The target is a VapC45 PIN-like domain-containing protein from Micrococcales.

Target sequence: MARGFAPVYFTDENALGLGKLLRRKGRDDVVYPGHESLPEVPLGTLDLDWMNVIGVRGYIVLTRDRRIRTRPAELLAYRENGIRSV

Starting binder sequence: SDELVDMIIIVLDIFPLLSESYYEPLREIYLNLVSMLDKGGKISKKDERAFRNALRNLLNSVDNDPNISEKNKREVRKKVRRMARDFKKVLAQ

In silico complex, binder last:
Amino acid sequence: MARGFAPVYFTDENALGLGKLLRRKGRDDVVYPGHESLPEVPLGTLDLDWMNVIGVRGYIVLTRDRRIRTRPAELLAYRENGIRSV
Amino acid sequence: SDELVDMIIIVLDIFPLLSESYYEPLREIYLNLVSMLDKGGKISKKDERAFRNALRNLLNSVDNDPNISEKNKREVRKKVRRMARDFKKVLAQ
Repeated sequence: MARGFAPVYFTDENALGLGKLLRRKGRDDVVYPGHESLPEVPLGTLDLDWMNVIGVRGYIVLTRDRRIRTRPAELLAYRENGIRSV
Repeated sequence: SDELVDMIIIVLDIFPLLSESYYEPLREIYLNLVSMLDKGGKISKKDERAFRNALRNLLNSVDNDPNISEKNKREVRKKVRRMARDFKKVLAQ
């Protein structure tokens, strides 16, 4: 089992303020739309587009809204893109 | 509010100590904290119960898992205790 790799966390635009706050508190393992390390995910990127990028990169998605986990279409998109979500 | 953000940071620090099988229980703790942060400081009895239950369930699972090193079990316990202390401060506000 590959232990010791530090995860990278992604906050979507609904959690952008939280993502920026976490970085301000020193968490450089948190990224979000518009961050320089994600040129493929500028601000305004549609959910389906960033889910593909984030799924490929293996980042852990930090959401702000419990509803994203209760809607069937959104759960399907998460699974189809291999999203590692909290 | 500062305490809630500090507790979210603690959750992020727990992730690398545990395998991916723990992401679901860690997600529950994280989402409870985000919900409290979104509510601006008023914490219902239901919120308090859900958060404490999620912490207890995490500790029980970790303590009983033979695949987690004793070092990592100690680190998780320490971090959970710190979250519980921070939570008491939030409740006192």

Every structure and binding outcome described here is computed rather than measured.

Does predicted binding get worse or better with M7Q/E20R/Y30F/K45E? Most likely neither, so the starting binder remains the parent sequence, the best design so far. On the binder's second helix, Arg20 replaces a salt bridge to the target's Arg84 with a clash of like charges. Phe30 stays against the target's Leu18 and Leu62 but loses contact with Val86 and, having no hydroxyl, the hydrogen bond to the Thr63 backbone. Binder positions 7 and 45 make no lasting contact. The contacts do not explain why these losses are tolerated.

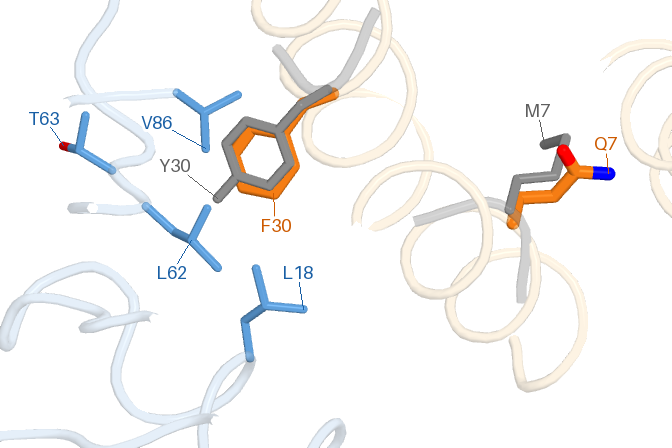
Y30F and M7Q with target residues Leu18, Leu62, Thr63 and Val86, showing old side chains in gray, new ones in orange and the target's in blue. Throughout, dashed lines are the polar contacts of just the one model drawn; the text counts only contacts that most of the models share.

Is the interaction likely to be reinforced by E3Q/I9M? Yes, likely reinforced, and this candidate becomes the parent sequence. On the binder's first helix, Met9 lies against the target's Leu22, Lys25 and Arg27, as isoleucine did, while position 3 stays clear of the target. Flexible methionine may fit better along the lysine and arginine carbon chains, but neither mutation is tested alone.

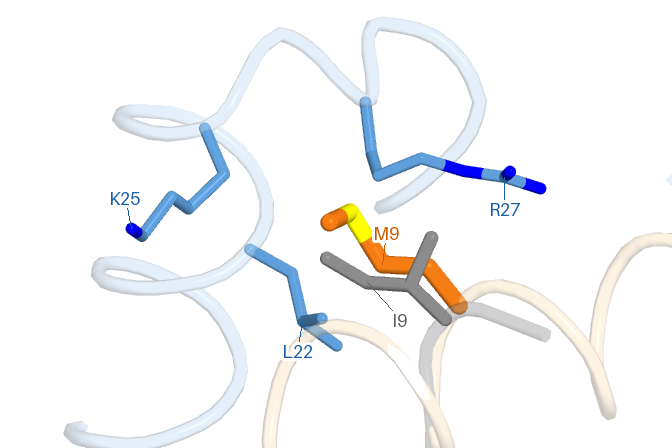
I9M with target residues Leu22, Lys25 and Arg27.

Does E28S/Y30F give better predicted affinity than the parent sequence has? No, about equal affinity, and neither mutation is kept. The binder's Ser28 gives up a salt bridge to the target's Arg66, and Phe30 again loses the bond to the Thr63 backbone. Neither polar contact seems essential.

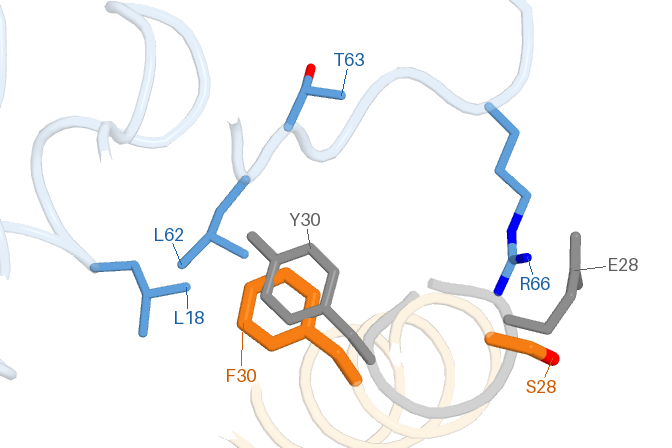
Y30F and E28S with target residues Leu18, Leu62, Thr63 and Arg66.

What does Y23M/R27T do to the modelled strength of the complex? It weakens it greatly, so the parent sequence stands. The binder's Tyr23 rested on the target's Ile60 and Val86 and hydrogen-bonded to Arg84, whereas methionine only grazes them. The binder's Arg27 donated a hydrogen bond to the target's Val86 backbone, which the short threonine does not make. Either loss could be responsible.

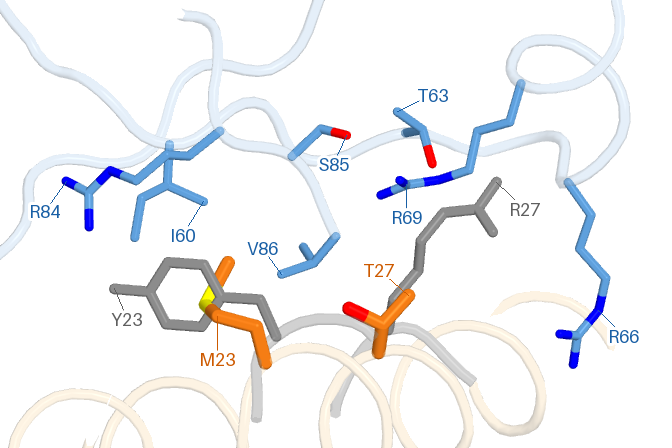
R27T and Y23M with target residues including Ile60, Arg69, Arg84 and Val86.

What's the likely effect of L12V/R27V/L31Q/N32E? Likely a large loss in binding, and the candidate is dropped. No reliable bound arrangement emerges, so only the old contacts can be read. The binder's Leu12 sat against the target's Tyr9, Arg27 and Leu62, its Arg27 bonded to Val86, its Leu31 lay along Arg64 and Arg66, and its Asn32 bonded to Arg66. Disturbing both helices at once is plausibly too much.

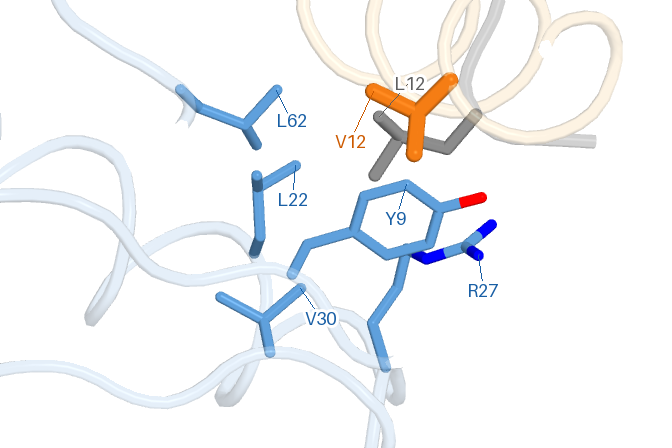
L12V with target residues Tyr9, Leu22, Arg27, Val30 and Leu62.

Does predicted binding get worse or better with Y30W? Most likely neither, and the parent sequence is unchanged. The binder's Trp30 keeps the contacts with the target's Leu18 and Leu62, adds Val86, and still bonds to the Thr63 backbone, as its ring NH allows. Contacts fade at binder positions 9, 15 and 23, perhaps offsetting the addition.

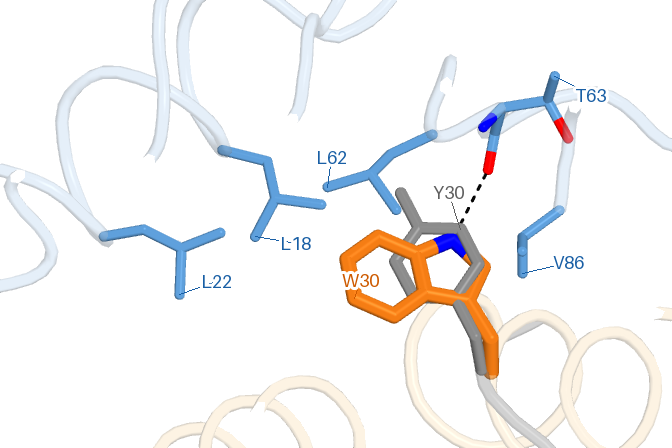
Y30W with target residues Leu18, Leu22, Leu62, Thr63 and Val86.

Is the interaction likely to be reinforced by L12Y/E24D/R27M/L31Y? No, likely severely undermined, so nothing carries forward. The binder cannot be placed with confidence. Tyrosines may crowd the sites its two leucines filled, Met27 cannot replace arginine's hydrogen bond, and Asp24 may be too short for the old salt bridge to the target's Arg69. These causes cannot be separated.

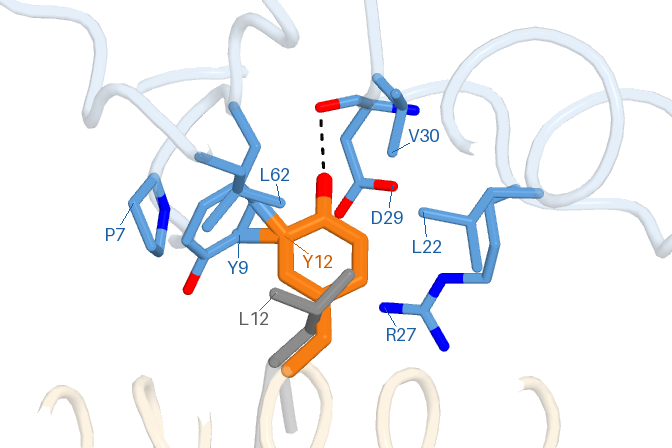
L12Y with target residues including Tyr9, Leu22, Arg27 and Leu62.

Does F15I give better predicted affinity than the parent sequence has? Yes, far better affinity, making this the new parent sequence. On the binder's first helix, Ile15 keeps the contacts with the target's Tyr9 and Val86 but no longer reaches Ile60. Meanwhile, the binder's Arg27 gains a hydrogen bond to the target's Ser85 backbone, and its Tyr30 regains Val86. The smaller side chain may let the second helix settle more closely.

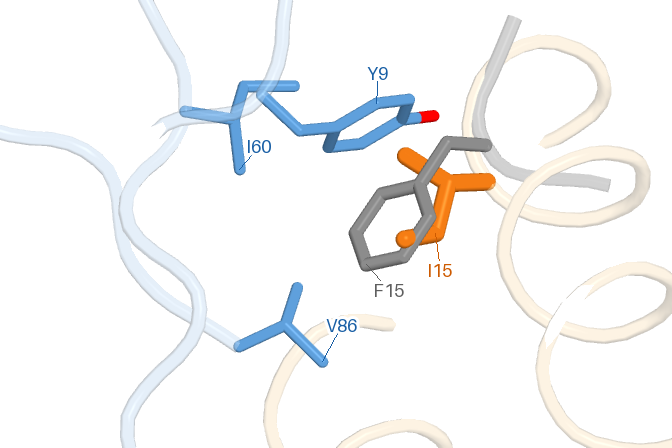
F15I with target residues Tyr9, Ile60 and Val86.

What does I8L/Y30W/R52Y/F87L do to the modelled strength of the complex? It strengthens it, and all four mutations join the parent sequence. The binder's Trp30 holds the target's Leu62, Val86 and Thr63 backbone but leaves Leu18, and the binder's Arg27 adds another bond to Ser85. Leu8, like isoleucine, only brushes the target's Leu18 and Leu22. Positions 52 and 87, on the binder's third and fourth helices, lie off the interface. Y30W alone made no difference earlier, and no single mutation can be credited here.

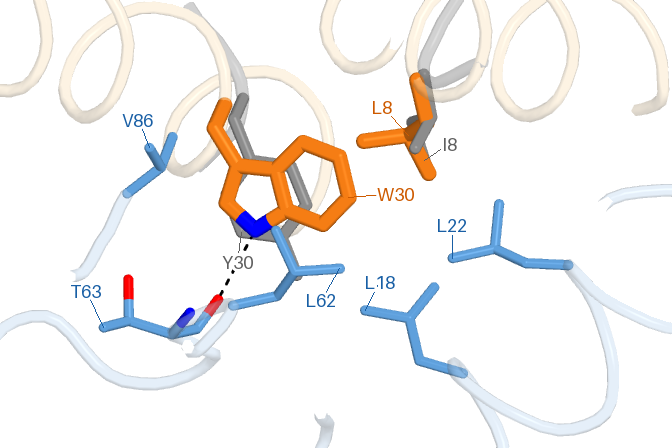
Y30W and I8L with target residues Leu18, Leu22, Leu62, Thr63 and Val86.

What's the likely effect of Y23F? Likely no real change in binding, so tyrosine stays. The binder's Phe23 covers the same target residues, Ile60, Arg84 and Val86, suggesting that the hydroxyl adds little to what the ring provides.

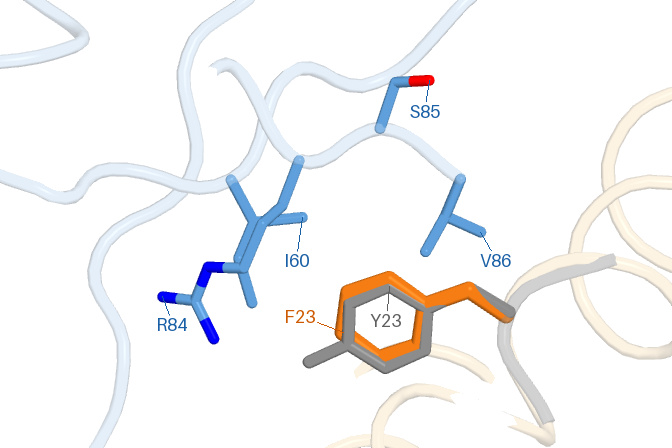
Y23F with target residues Ile60, Arg84, Ser85 and Val86.

Does predicted binding get worse or better with Y23W/R27W/L31H/D38E? Much worse, most likely, and the candidate is set aside. The binder's Trp23 keeps its predecessor's contacts, His31 adds a hydrogen bond to the target's Thr63, and Glu38 preserves the salt bridge to Arg64. The binder's Trp27, however, loses both bonds to the target's Ser85. That is the most visible cost, though it is not isolated.

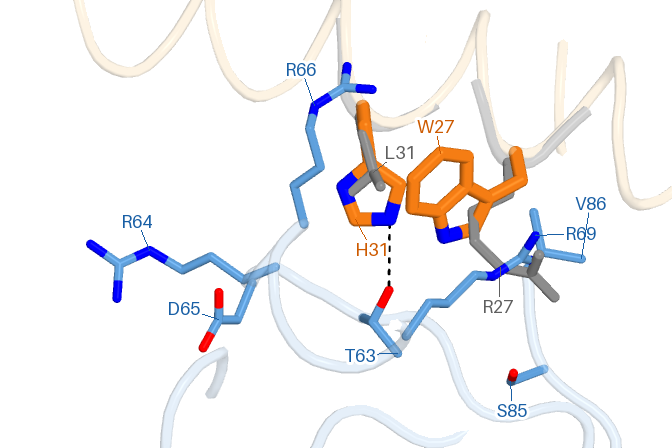
L31H and R27W with target residues including Thr63, Arg64, Arg66, Arg69 and Ser85.

Is the interaction likely to be reinforced by Y23F/D38F? No, likely left as is, and the parent sequence stays. The binder's Phe23 behaves as before, while Phe38 trades a salt bridge for nonpolar contact with the target's Arg64. Since Y23F alone is neutral, the charge at binder position 38 appears dispensable.

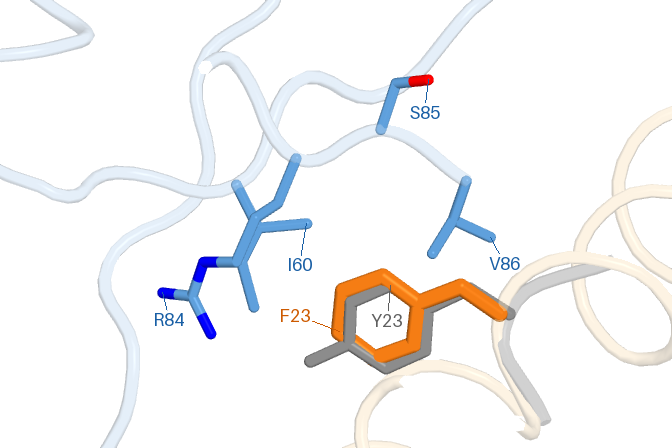
Y23F with target residues Ile60, Arg84, Ser85 and Val86.

Does V5L give better predicted affinity than the parent sequence has? No, about equal affinity, so valine is retained. Near the start of the binder's first helix, either side chain meets the target's Leu21 and Lys25, and the extra carbon finds no new partner.

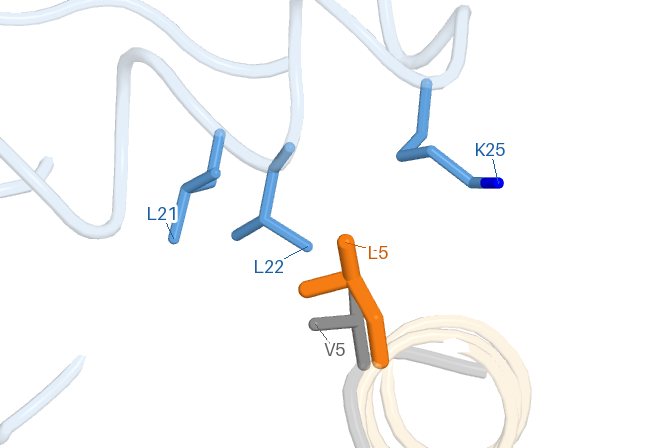
V5L with target residues Leu21, Leu22 and Lys25.

What does L8I/L26F do to the modelled strength of the complex? It weakens it, and both leucines stay. The binder's Ile8 sits more firmly on the target's Leu22, and Phe26, like leucine, hardly reaches Val86. Elsewhere, the binder's Arg27 loses one bond to the target's Ser85, and its Leu31 leaves Thr63 and Arg64. The mutations may act indirectly by shifting the second helix.

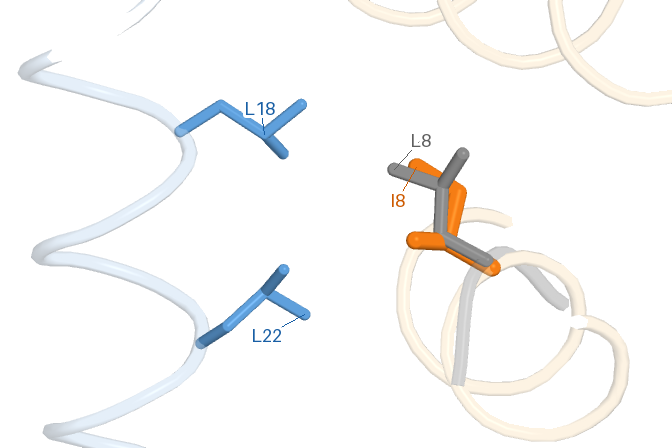
L8I with target residues Leu18 and Leu22.

What's the likely effect of D6W? Likely no real change in binding, and it is not adopted. In this parent sequence, the binder's Asp6 has no steady partner on the target, and tryptophan finds none either.

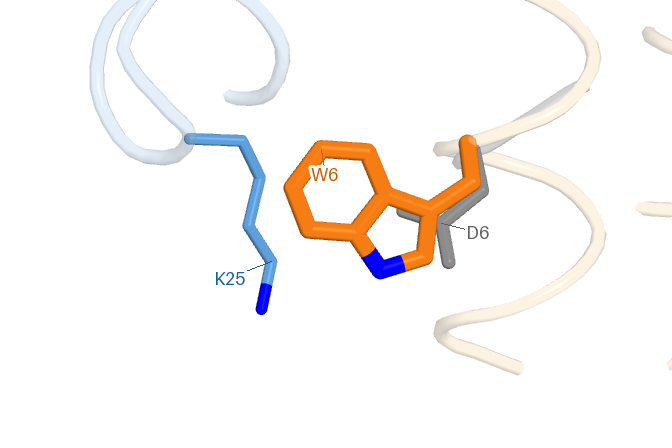
D6W with target residue Lys25.

Does predicted binding get worse or better with M9I/I15F? Much worse, most likely, so the parent sequence holds. Both restored starting residues keep the same target neighbours, Lys25 and Arg27 for Ile9, and Tyr9 and Val86 for Phe15. Yet the binder's Pro16 leaves the target's Pro7, its Tyr23 leaves Val86, and its Arg27 loses a bond to Ser85. A regained salt bridge from the binder's Asp6 to the target's Lys25 does not compensate. Given the earlier F15I result, the bulky ring is the likelier cause.

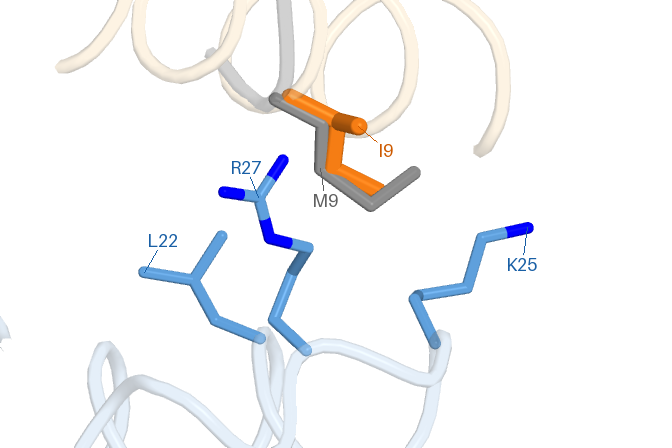
M9I with target residues Leu22, Lys25 and Arg27.

Is the interaction likely to be reinforced by L12F/N32F? No, likely undermined, and the candidate is discarded. The binder's Phe12 reaches further, adding the target's Leu22 and Val30, but its backbone hydrogen bond to Tyr9 disappears. So does the salt bridge from the binder's Asp13 to the target's Arg27, and Phe32 cannot replace asparagine's bond to Arg66. The extra bulk may cost more in polar contacts than it returns in packing.

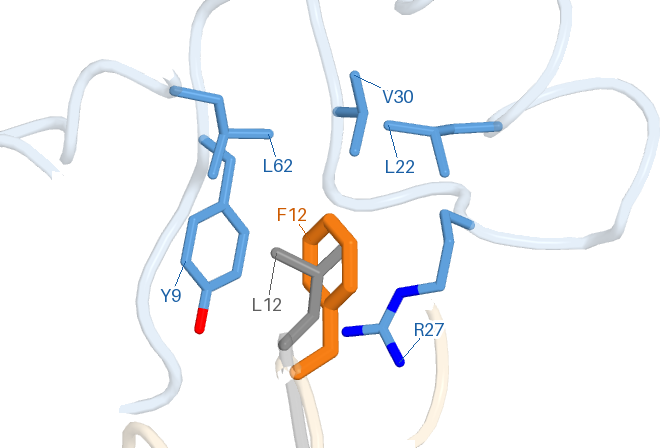
L12F with target residues Tyr9, Leu22, Arg27, Val30 and Leu62.

Does D2W/Y23W/R27M/L31D give better predicted affinity than the parent sequence has? No, far poorer affinity, so none of these mutations is kept. The binder's Trp2 swaps a salt bridge for packing against the target's Leu21 and Lys25, and Trp23 keeps its neighbours. Asp31 gains salt bridges to the target's Arg66 and Arg69 but leaves Thr63 and Arg64, while Met27 loses both bonds to Ser85. The new charge pairs apparently cannot offset the losses.

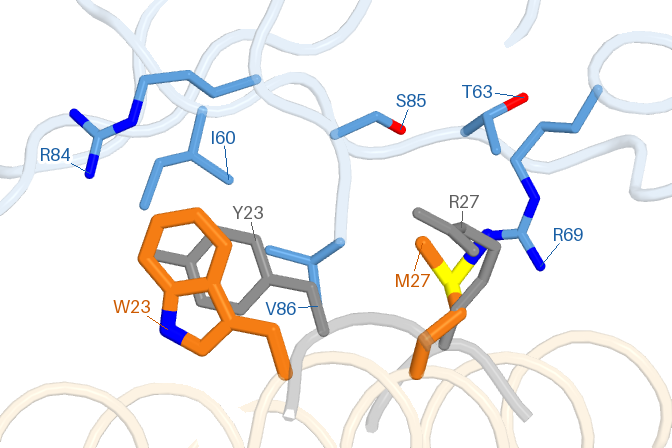
Y23W and R27M with target residues including Ile60, Arg69, Arg84, Ser85 and Val86.

The best design overall carries E3Q/I8L/I9M/F15I/Y30W/R52Y/F87L. It is predicted to bind far better than the starting binder, through a confidently modelled interface.

Final sequence: SDQLVDMLMIVLDIIPLLSESYYEPLREIWLNLVSMLDKGGKISKKDERAFYNALRNLLNSVDNDPNISEKNKREVRKKVRRMARDLKKVLAQ

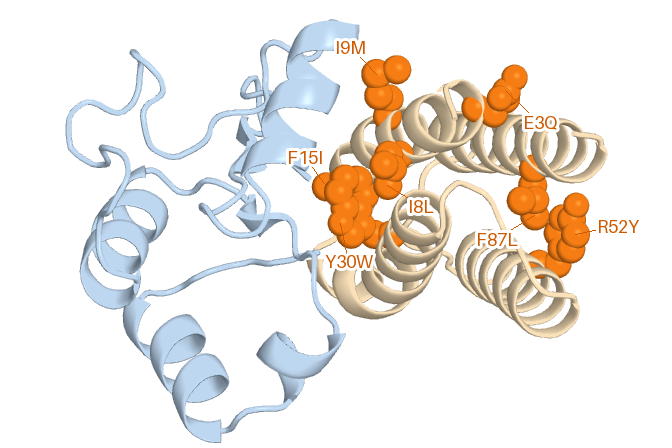
The whole final complex, with the target in pale blue, the binder in pale orange and side chains that differ from the start as orange spheres.

The predictions favor two binder helices that cover the target's Tyr9, Ile60, Leu62 and Val86 with nonpolar side chains of moderate or well-matched size. On the first helix, they favor isoleucine over phenylalanine at position 15, the clearest single result. They also support leucine at 12 and methionine at 9, though both were changed only alongside other positions.

On the second helix, the predictions favor arginine at 27, hydrogen-bonding to the target's Ser85 despite the like charge of nearby Arg69. Every candidate that replaces it fares far worse, although each carries other mutations, often at Leu31, which also seems worth keeping. Binder position 23 accepts tyrosine or phenylalanine, and position 30 accepts any of the three aromatic residues tried. The salt bridges from binder positions 20, 28 and 38 appear optional. The changes to avoid are added bulk at 12 or 15, and any trade of the binder's Arg27 hydrogen bonds for more packing or new charge pairs.